# Redesigning a minibinder against a tail tube protein

The target is a tail tube protein from an unclassified Caudoviricetes phage: MAQQRIDINSAGIYQPDSGLTYSFESTYTSDSTRTQDGVGHFTPMFTVEQLGYTATGIPVAEATKILRQIIKGKSFTLHYYSLYYGAWRDDTFYVGKGECEIGTLEDGGETLSSLKFNMTGVNPI

The starting binder is a helical protein of 93 residues: ESLFERIRRIMEEKLSRDELDEFLDLAFEIFEEALADGDEGRALQYMYQFAAAARIFVAELQEAILAYLERATEEEAREFIREFLRYLRRLRQ

The two are predicted to dock like this:
């Protein structure tokens, strides 16, 4: 049976409260004057998966492990359930600027009230 | 070899004329948005969008972009975006 817990870069992480939220982000270029100047060009559209992580009451040590993987602005490998593919799989994701929200320190600095971030796929479906 | 040089070579070797036109139109839109955004901290994000667009056409293009991004700084990514957009603008003249 394949790994059924969410991993980042093949390392187990603190699991989110209710799994990952799932959505799609589609990108296509709007018409440009050059693209439409009578030649009939098509500008292809592509779609990537977007996944949302939320954990409340997460131990600071666990949040630190996650942040060290996602906050550098670089991509990482995520092990996740893809609703589009209907299976657990690995793929490459990144966290965009402003897409990570960090709560407050509690319990003498041992617990973070929340960690929330959105991951955007690098590989179109 | 620079990322720009590697991408041009792969485009020449692997893309048909129609595929090239489509890829370059996508790249133009992505990079025009990057410059219009003005947020210096988002260059890597736009490069990941560029990598996604490249994968639609040729995996080797995406591989080259992702390999570059493993070590690129935000500033290096922004300079690449400016260089590639200048190339695209020259093609449209």
């Amino acid at each position: 049976m394949a790994q059924q817990r969410i991993d980042i870069n093949s390392a187990g992480i603190y699991q989110p409260d209710s799994g990952l939220t799932y959505s799609f982000e589609s990108t296509y270029t709007s018409d440009s004057t050059r693209t439409q100047d009578g030649v009939g060009h098509f500008t292809p559209m592509f779609t990537v998966e977007q996944l949302g992580y939320t954990a409340t009451g997460i131990p600071v040590a666990e949040a630190t492990k996650i942040l060290r993987q996602i906050i550098k602005g670089k991509s990482f490998t995520l092990h996740y359930y893809s609703l589009y593919y209907g299976a657990w799989r690995d793929d490459t994701f990144y966290v965009g600027k402003g897409e990570c929200e960090i709560g407050t320190l509690e319990d003498g600095g041992e617990t973070l009230s929340s960690l929330k971030f959105n991951m955007t796929g690098v590989n179109p479906i | 070899e620079s990322l720009f040089e590697r991408i041009r070579r792969i485009m020449e070797e692997k893309l048909s004329r129609d595929e090239l036109d489509e890829f370059l139109d996508l790249a133009f839109e992505i990079f025009e948005e990057a410059l219009a955004d003005g947020d210096e901290g988002r260059a890597l994000q736009y490069m990941y969008q560029f990598a996604a667009a490249a994968r639609i056409f040729v995996a080797e293009l995406q591989e080259a972009i992702l390999a570059y991004l493993e070590r690129a700084t935000e500033e290096e990514a922004r300079e690449f975006i400016r260089e590639f957009l200048r190339y695209l603008r020259r093609l449209r003249q």

The site is made mostly of target strands and loops, including Phe46, Tyr94, Val122 and Pro124 and two lysines, Lys74 and Lys97. The binder meets it with helices 2, 3 and 4 and nearby loops. Every structure and every change in binding here is computed, not measured. Each variant is built on the best design so far and compared with it.

1. What happens to binding with Leu26→Gln and Gln45→Glu? Leu26, in helix 2, rests on the target's Phe46, and Gln45, in helix 3, on its Tyr94. Predicted binding is roughly unchanged, so neither swap is kept. Gln26 moves to target Met45, while Glu45 keeps Tyr94, reaches Gly96 and Lys97, and hydrogen-bonds to the Lys97 backbone. A loss and a gain may cancel, or both swaps may matter little.

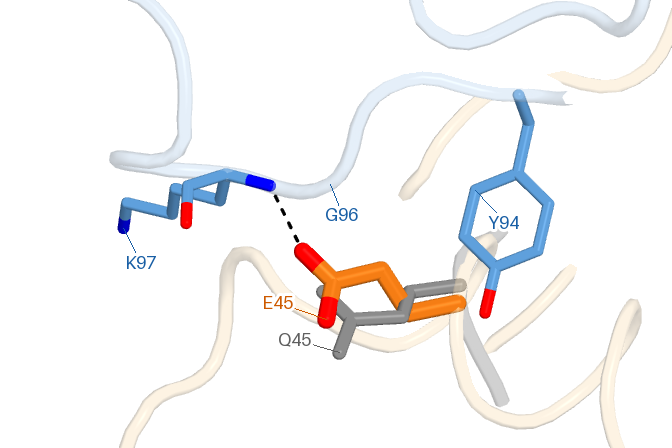
Gln45→Glu beside target Tyr94, Gly96 and Lys97, with the old side chain gray, the new one orange and target residues blue. Here and below, any dashes link polar atoms that lie close in one sampled model; only those that persist from model to model count as bonds in the text.

2. Do Glu70→Asp and Ala72→Asp leave binding better or worse? Glu70, in helix 4, grazes the target's Lys74, and Ala72, in the following loop, hydrogen-bonds to that lysine through its backbone. Worse, in the prediction. Asp70 gains a backbone bond to Lys74 and binder Tyr48 bonds to the backbone of target Gly73, but binder positions 69 and 72 both lose their backbone bonds to Lys74. The original arrangement seems to hold the lysine better.

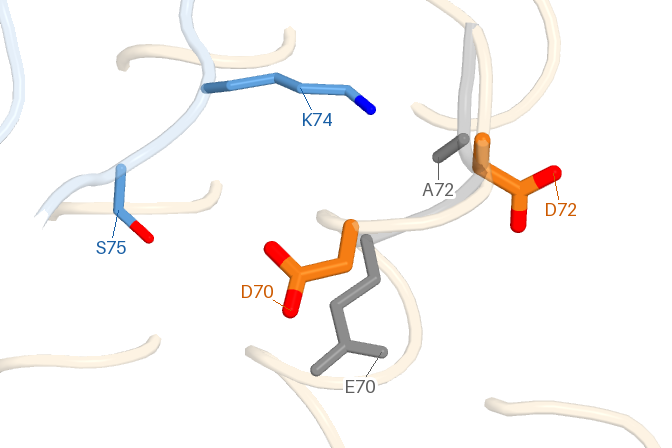
Glu70→Asp and Ala72→Asp with target Lys74 and Ser75.

3. Are Asp39→Gly and Arg92→Leu a gain, a loss or a wash? Asp39, in a loop, lies against the target's Lys97 and forms a salt bridge with it, while Arg92, in helix 5, has no lasting target contact. A predicted loss. Neither new residue holds on to the target. The missing charge pair is the likeliest cause, though the Arg92 swap may contribute.

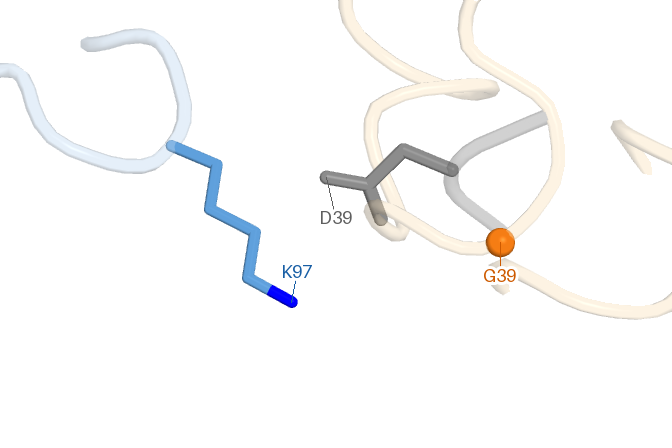
Asp39→Gly with target Lys97.

4. Do Leu44→Phe and Ala52→Trp make this a weaker binder? Both are in helix 3, where Leu44 leans on the target's Lys74 and Ala52 on its Phe46. Yes, far weaker by prediction, and the binder no longer has a reliable placement. A tryptophan probably cannot fit where a methyl group meets Phe46, but the swaps are not tried separately.

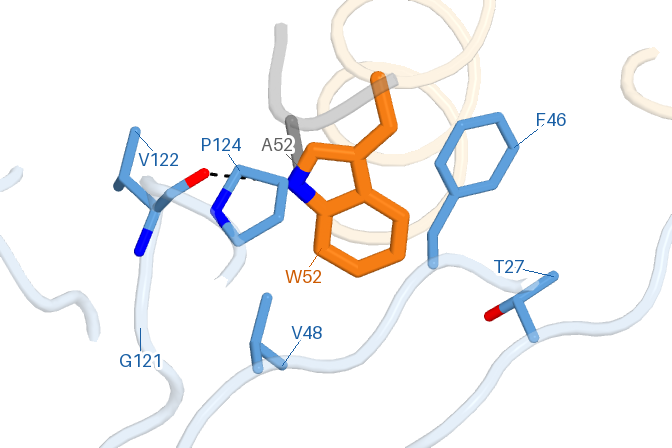
Ala52→Trp amid target residues including Phe46, Val48, Val122 and Pro124.

5. Do Tyr48→Arg and Ala52→Ser push affinity up or down? Tyr48, in helix 3, nestles among the target's Lys74, Ser75, Tyr94 and Val122 and hydrogen-bonds to the Ser75 backbone. Ala52 meets target Phe46. Predicted affinity goes far down, with no dependable model of the complex. Both swaps put polar groups against largely nonpolar surface, and arginine also brings positive charge near Lys74, so either could be responsible.

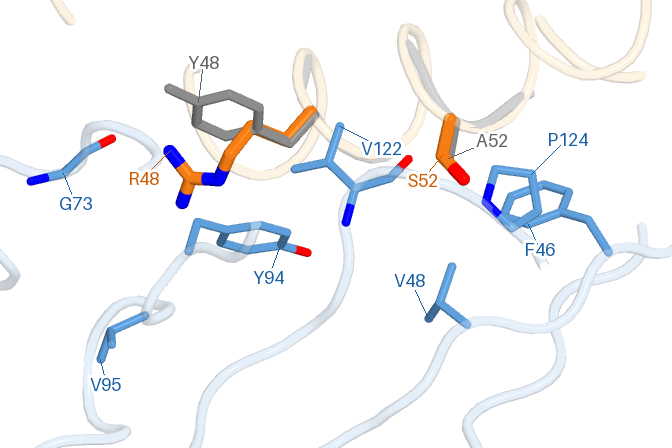
Tyr48→Arg and Ala52→Ser, overlaid on the earlier pose, near target Phe46, Tyr94 and Val122.

6. Suppose Phe57→Tyr were present: would the binder be poorer? Phe57, in helix 3, makes no lasting contact with the target. No, it is predicted to be better, and this becomes the best design so far. Tyr57 just brushes the target's Pro44. The added hydroxyl may suit the edge of the interface, but so light a contact hardly explains the gain.

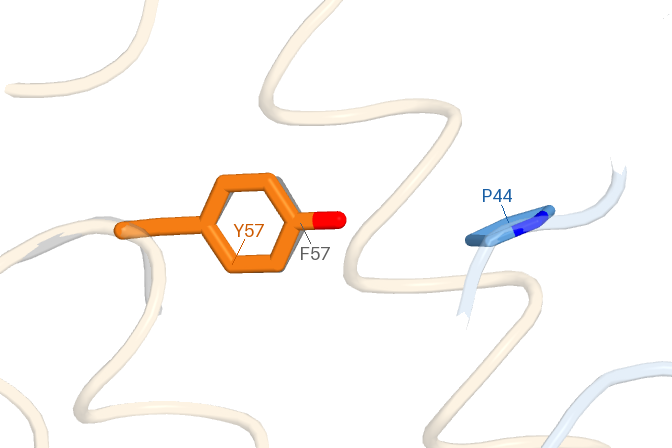
Phe57→Tyr with target Pro44.

7. How does binding respond to Gln45→Asp and Tyr48→Val? Gln45 now hydrogen-bonds to the backbone of the target's Lys97, and Tyr48 still lies among its Lys74, Ser75, Tyr94 and Val122. Predicted binding gets much weaker, and the binder's position becomes uncertain. Both side chains are shortened: valine probably cannot fill the ring's space, and aspartate may fall short of Lys97.

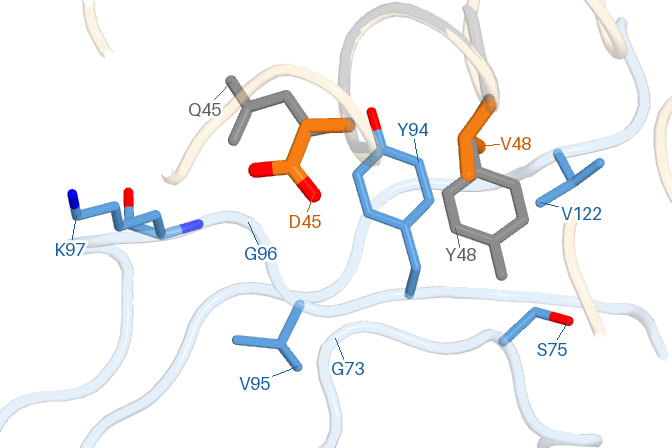
Gln45→Asp and Tyr48→Val, overlaid on the earlier pose, near target Ser75, Tyr94, Lys97 and Val122.

8. Is the binder better or worse with Ala53→Leu? Ala53, in helix 3, sits against the target's Phe46. Worse, the modelling says. Leu53 still touches Phe46, and binder Gln49 joins it, but binder Leu26 and Ile30 lose that ring, with Ile30 moving to target Met45. Binder Asp39 also stops packing against target Lys97. The larger side chain seems to crowd its neighbours off Phe46.

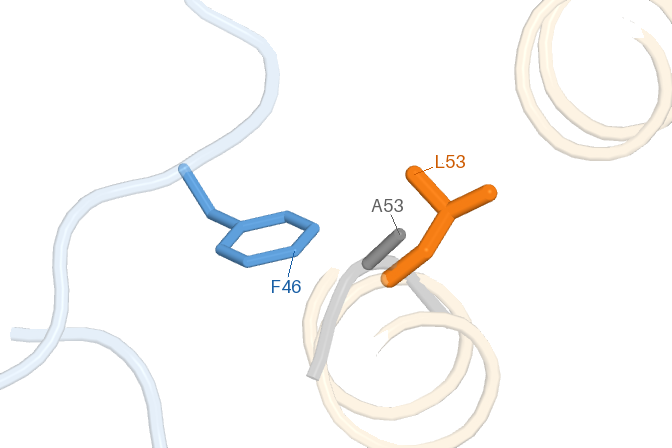
Ala53→Leu with target Phe46.

9. Gain, loss or wash for Gln45→Glu with Tyr48→Phe? Gln45 bonds to the backbone of target Lys97, and Tyr48 to that of target Ser75. A computed loss. Glu45 keeps its bond and lies on target Tyr94 and Gly96. Phe48 keeps the ring's packing and adds target Gly73 but makes no hydrogen bond, and binder Asp39 loosens against Lys97. The missing bond could matter, as could the added charge, and this pair cannot separate them.

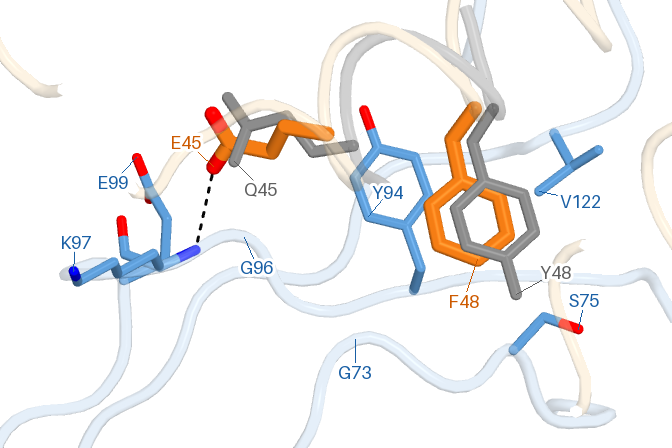
Gln45→Glu and Tyr48→Phe with target residues including Ser75, Tyr94, Gly96 and Lys97.

10. Do Ile56→Val and Ala77→Met weaken the binder? Ile56, in helix 3, touches the target's Phe46 and Pro124, while Ala77, in helix 5, has no regular contact. No, it is predicted to be stronger, and both swaps carry forward. Val56 keeps only Pro124, and Met77 grazes target Lys74. Binder Tyr48 leaves target Ser75 to bond with the Lys74 backbone, and binder Asp39 loses its packing on target Lys97. Less bulk near Phe46 may help, but the contacts give no clear explanation.

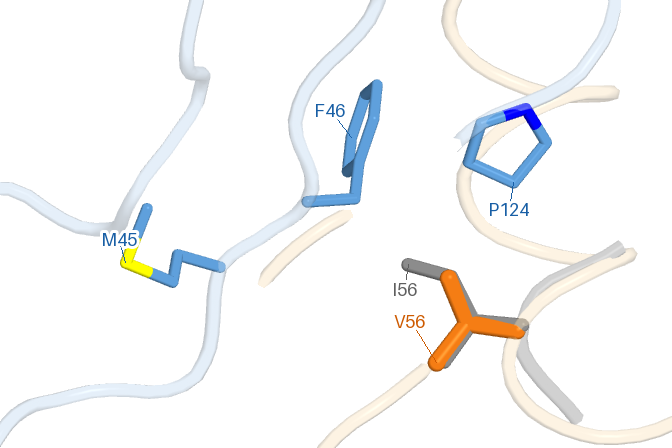
Ile56→Val with target Met45, Phe46 and Pro124.

11. Which way do Leu44→Met and Tyr48→Phe move affinity? Leu44 rests on the target's Lys74, and Tyr48 bonds to that lysine's backbone while touching target Tyr94 and Val122. Predicted affinity goes up, and both swaps join the best design so far. Met44 stays on Lys74, and Phe48 fits among Lys74, Ser75, Tyr94 and Val122. Binder Asp39 settles back against target Lys97, and Val56 against target Phe46. The tyrosine's hydrogen bond appears dispensable here. Since Phe48 also features in a predicted loss in variant 9, its value may depend on its neighbours, perhaps including the flexible methionine.

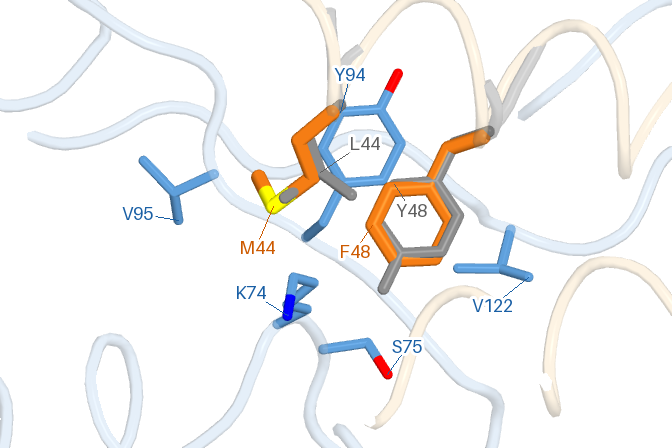
Leu44→Met and Tyr48→Phe with target residues including Lys74, Ser75, Tyr94 and Val122.

12. Would Glu22→Val make for a poorer binder? Glu22, in helix 2, lies against the target's Pro44. Yes, a poorer one is predicted. Val22 still touches Pro44, but binder Leu26 no longer does. Valine branches close to the backbone and suits helices less well than glutamate, so it may disturb how this helix meets the proline.

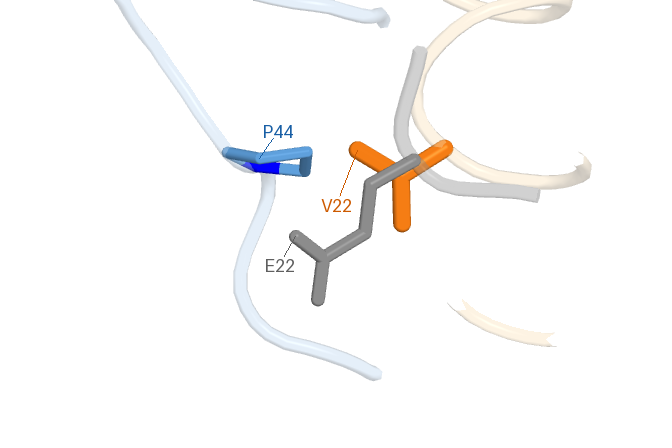
Glu22→Val with target Pro44.

13. What becomes of binding with Phe48→Gln and Ala53→Gln? Phe48 sits among the target's Lys74, Ser75, Tyr94 and Val122, and Ala53 against its Phe46. Predicted binding falls steeply, leaving no convincing bound arrangement. One swap removes an aromatic ring, and the other adds polar bulk where leucine already seemed too large. Both probably hurt.

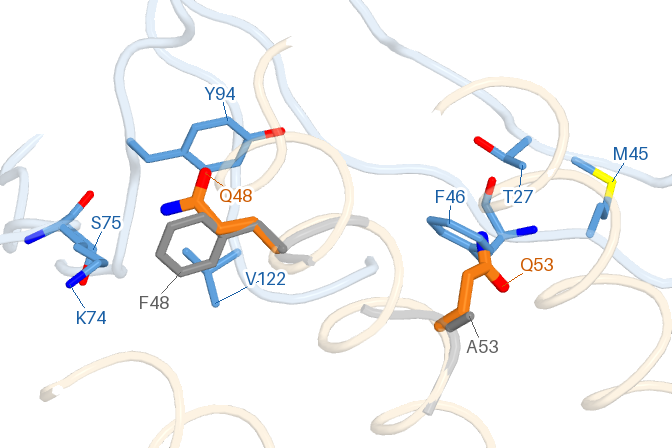
Phe48→Gln and Ala53→Gln, overlaid on the earlier pose, near target Phe46, Lys74, Tyr94 and Val122.

14. Do Leu66→Met and Glu70→Leu leave things better or worse? In helix 4, Leu66 presses on the target's Val122 and Glu70 skims its Lys74. Much worse in the prediction, which cannot place the binder with confidence. Methionine may fit Val122 less well, and leucine removes a negative charge near the lysine, but these modest contacts do not fully explain so large a drop.

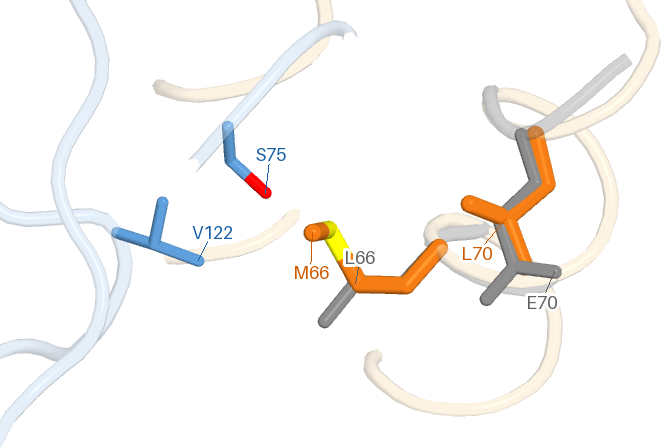
Leu66→Met and Glu70→Leu, overlaid on the earlier pose, near target Ser75 and Val122.

15. Is Glu29→His a gain, a loss or a wash? Glu29, in helix 2, rests on the target's Thr29. A predicted wash, so the glutamate stays. His29 gives up that contact and lightly touches target Thr27 and Tyr28. This position seems to depend little on negative charge.

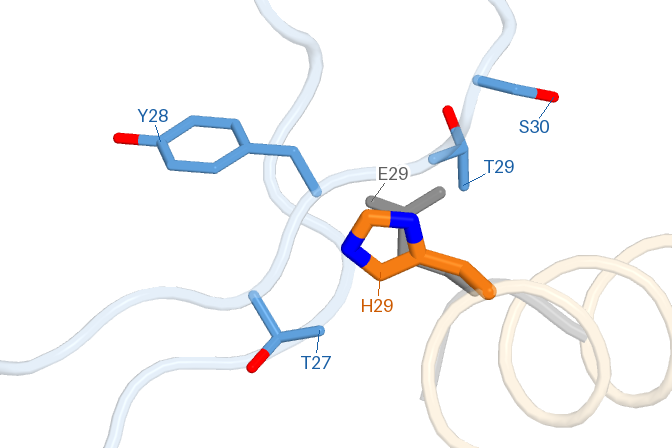
Glu29→His with target Thr27, Tyr28, Thr29 and Ser30.

16. Does Gln49→Trp weaken binding? Gln49, in helix 3, only just reaches the target's Phe46 and Tyr94. Yes, predicted binding is far weaker. The binder shifts, and Trp49 lands on target Leu67, Ile71 and Ile102. Binder Glu22 and Leu26 leave target Pro44, and Asp39 loses its packing on target Lys97. The large ring probably has no room in the original pose, and its new hydrophobic contacts do not make up for the move.

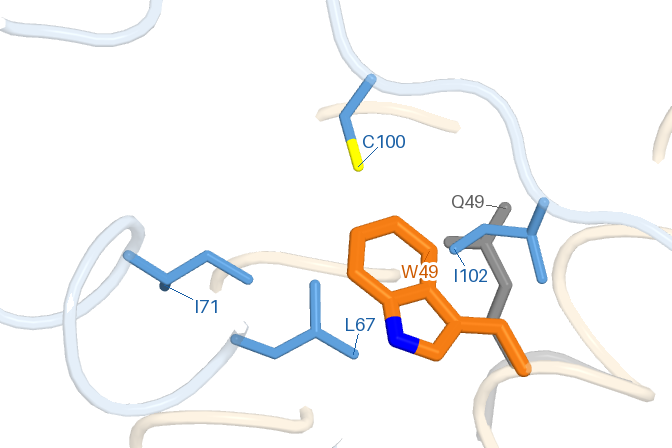
Gln49→Trp, with the old binder overlaid on the variant's pose, near target Leu67, Ile71, Cys100 and Ile102.

17. Does affinity rise or fall with Gln45→Asn and Phe48→Pro? Gln45 touches the target's Tyr94 and bonds to its Lys97 backbone, while Phe48 fills the space by its Lys74, Ser75, Tyr94 and Val122. Computed affinity falls sharply, and no trustworthy pose emerges. Proline removes the ring and likely distorts helix 3, and the shorter asparagine may add to the damage.

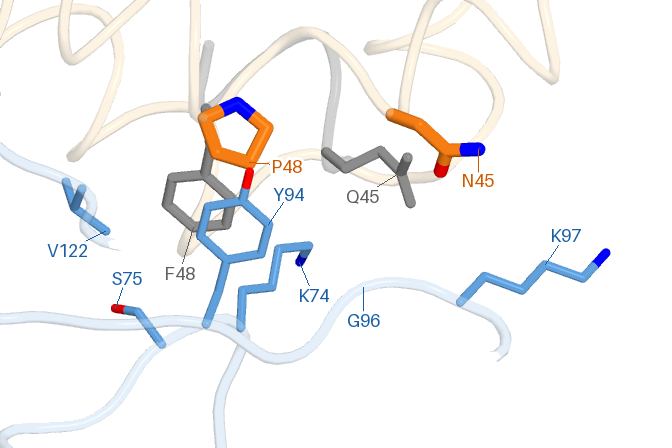
Gln45→Asn and Phe48→Pro, overlaid on the earlier pose, near target Lys74, Tyr94, Lys97 and Val122.

18. With Arg42→Lys in place, would the binder be any poorer? Arg42, in a loop, lies along the target's Lys97. No, it is predicted to be about as good as before, and the swap is not kept. Lys42 makes the same contact, presumably because either long, positively charged side chain can serve.

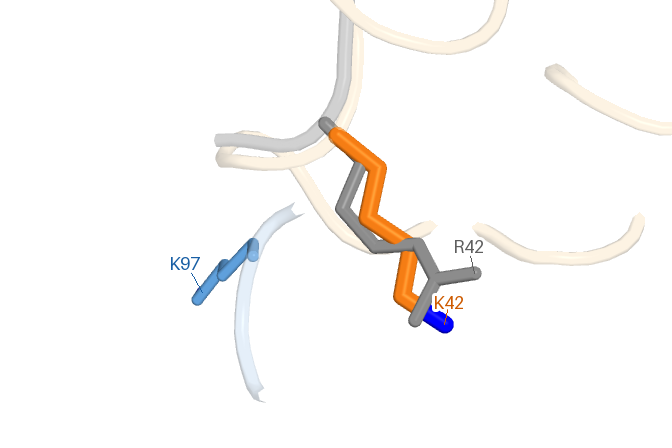
Arg42→Lys with target Lys97.

The best design overall is variant 11, which carries Leu44→Met, Tyr48→Phe, Ile56→Val, Phe57→Tyr and Ala77→Met. It is predicted to bind far better than the starting design, with a confidently modelled interface.

Its sequence is: ESLFERIRRIMEEKLSRDELDEFLDLAFEIFEEALADGDEGRAMQYMFQFAAAARVYVAELQEAILAYLERATEEEMREFIREFLRYLRRLRQ

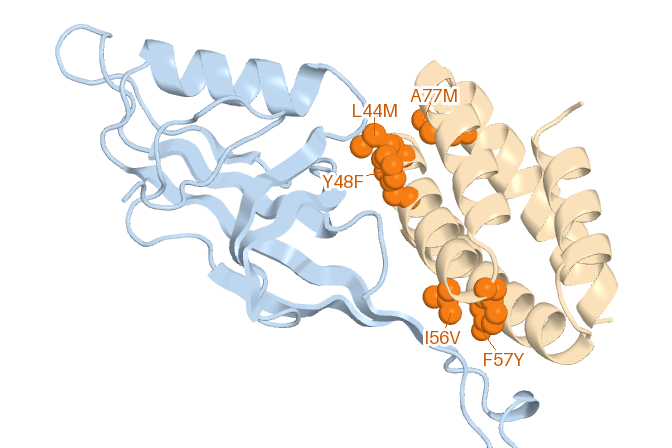
The whole final complex, with the target pale blue, the binder pale orange and the side chains that differ from the start as orange spheres.

So what does this target want? The predictions favour a binder whose helix 3 fits closely, with an aromatic ring at position 48 among the target's Lys74, Ser75, Tyr94 and Val122. Phenylalanine or tyrosine can serve, while every variant without the ring fares far worse, though each also carries a second swap. Around target Phe46, they favour small residues at binder positions 52 and 53, flanked by hydrophobic Leu26, Ile30 and Val56. Tyrosine at 57 is the only predicted gain isolated to one swap, as Met44, Phe48, Val56 and Met77 all arrive in pairs.

The favoured design also engages both target lysines. Binder Asp39 pairs with Lys97 and Gln45 bonds to its backbone, while Met44 and the backbones of Leu69 and Ala72 hold Lys74. Binder Gln62 hydrogen-bonds to target Val122 and Asn123, and Leu66 packs against Val122. Further salt bridges join binder Asp25 to target Arg34 and binder Arg92 to target Asp31, though no variant isolates their worth.

Binder positions 29 and 42 tolerate the swaps tried. The predictions argue against extra bulk at 49 and 53, and probably 52, against valine at 22, and against changes that disturb the contacts with either lysine around positions 39 and 69 to 72.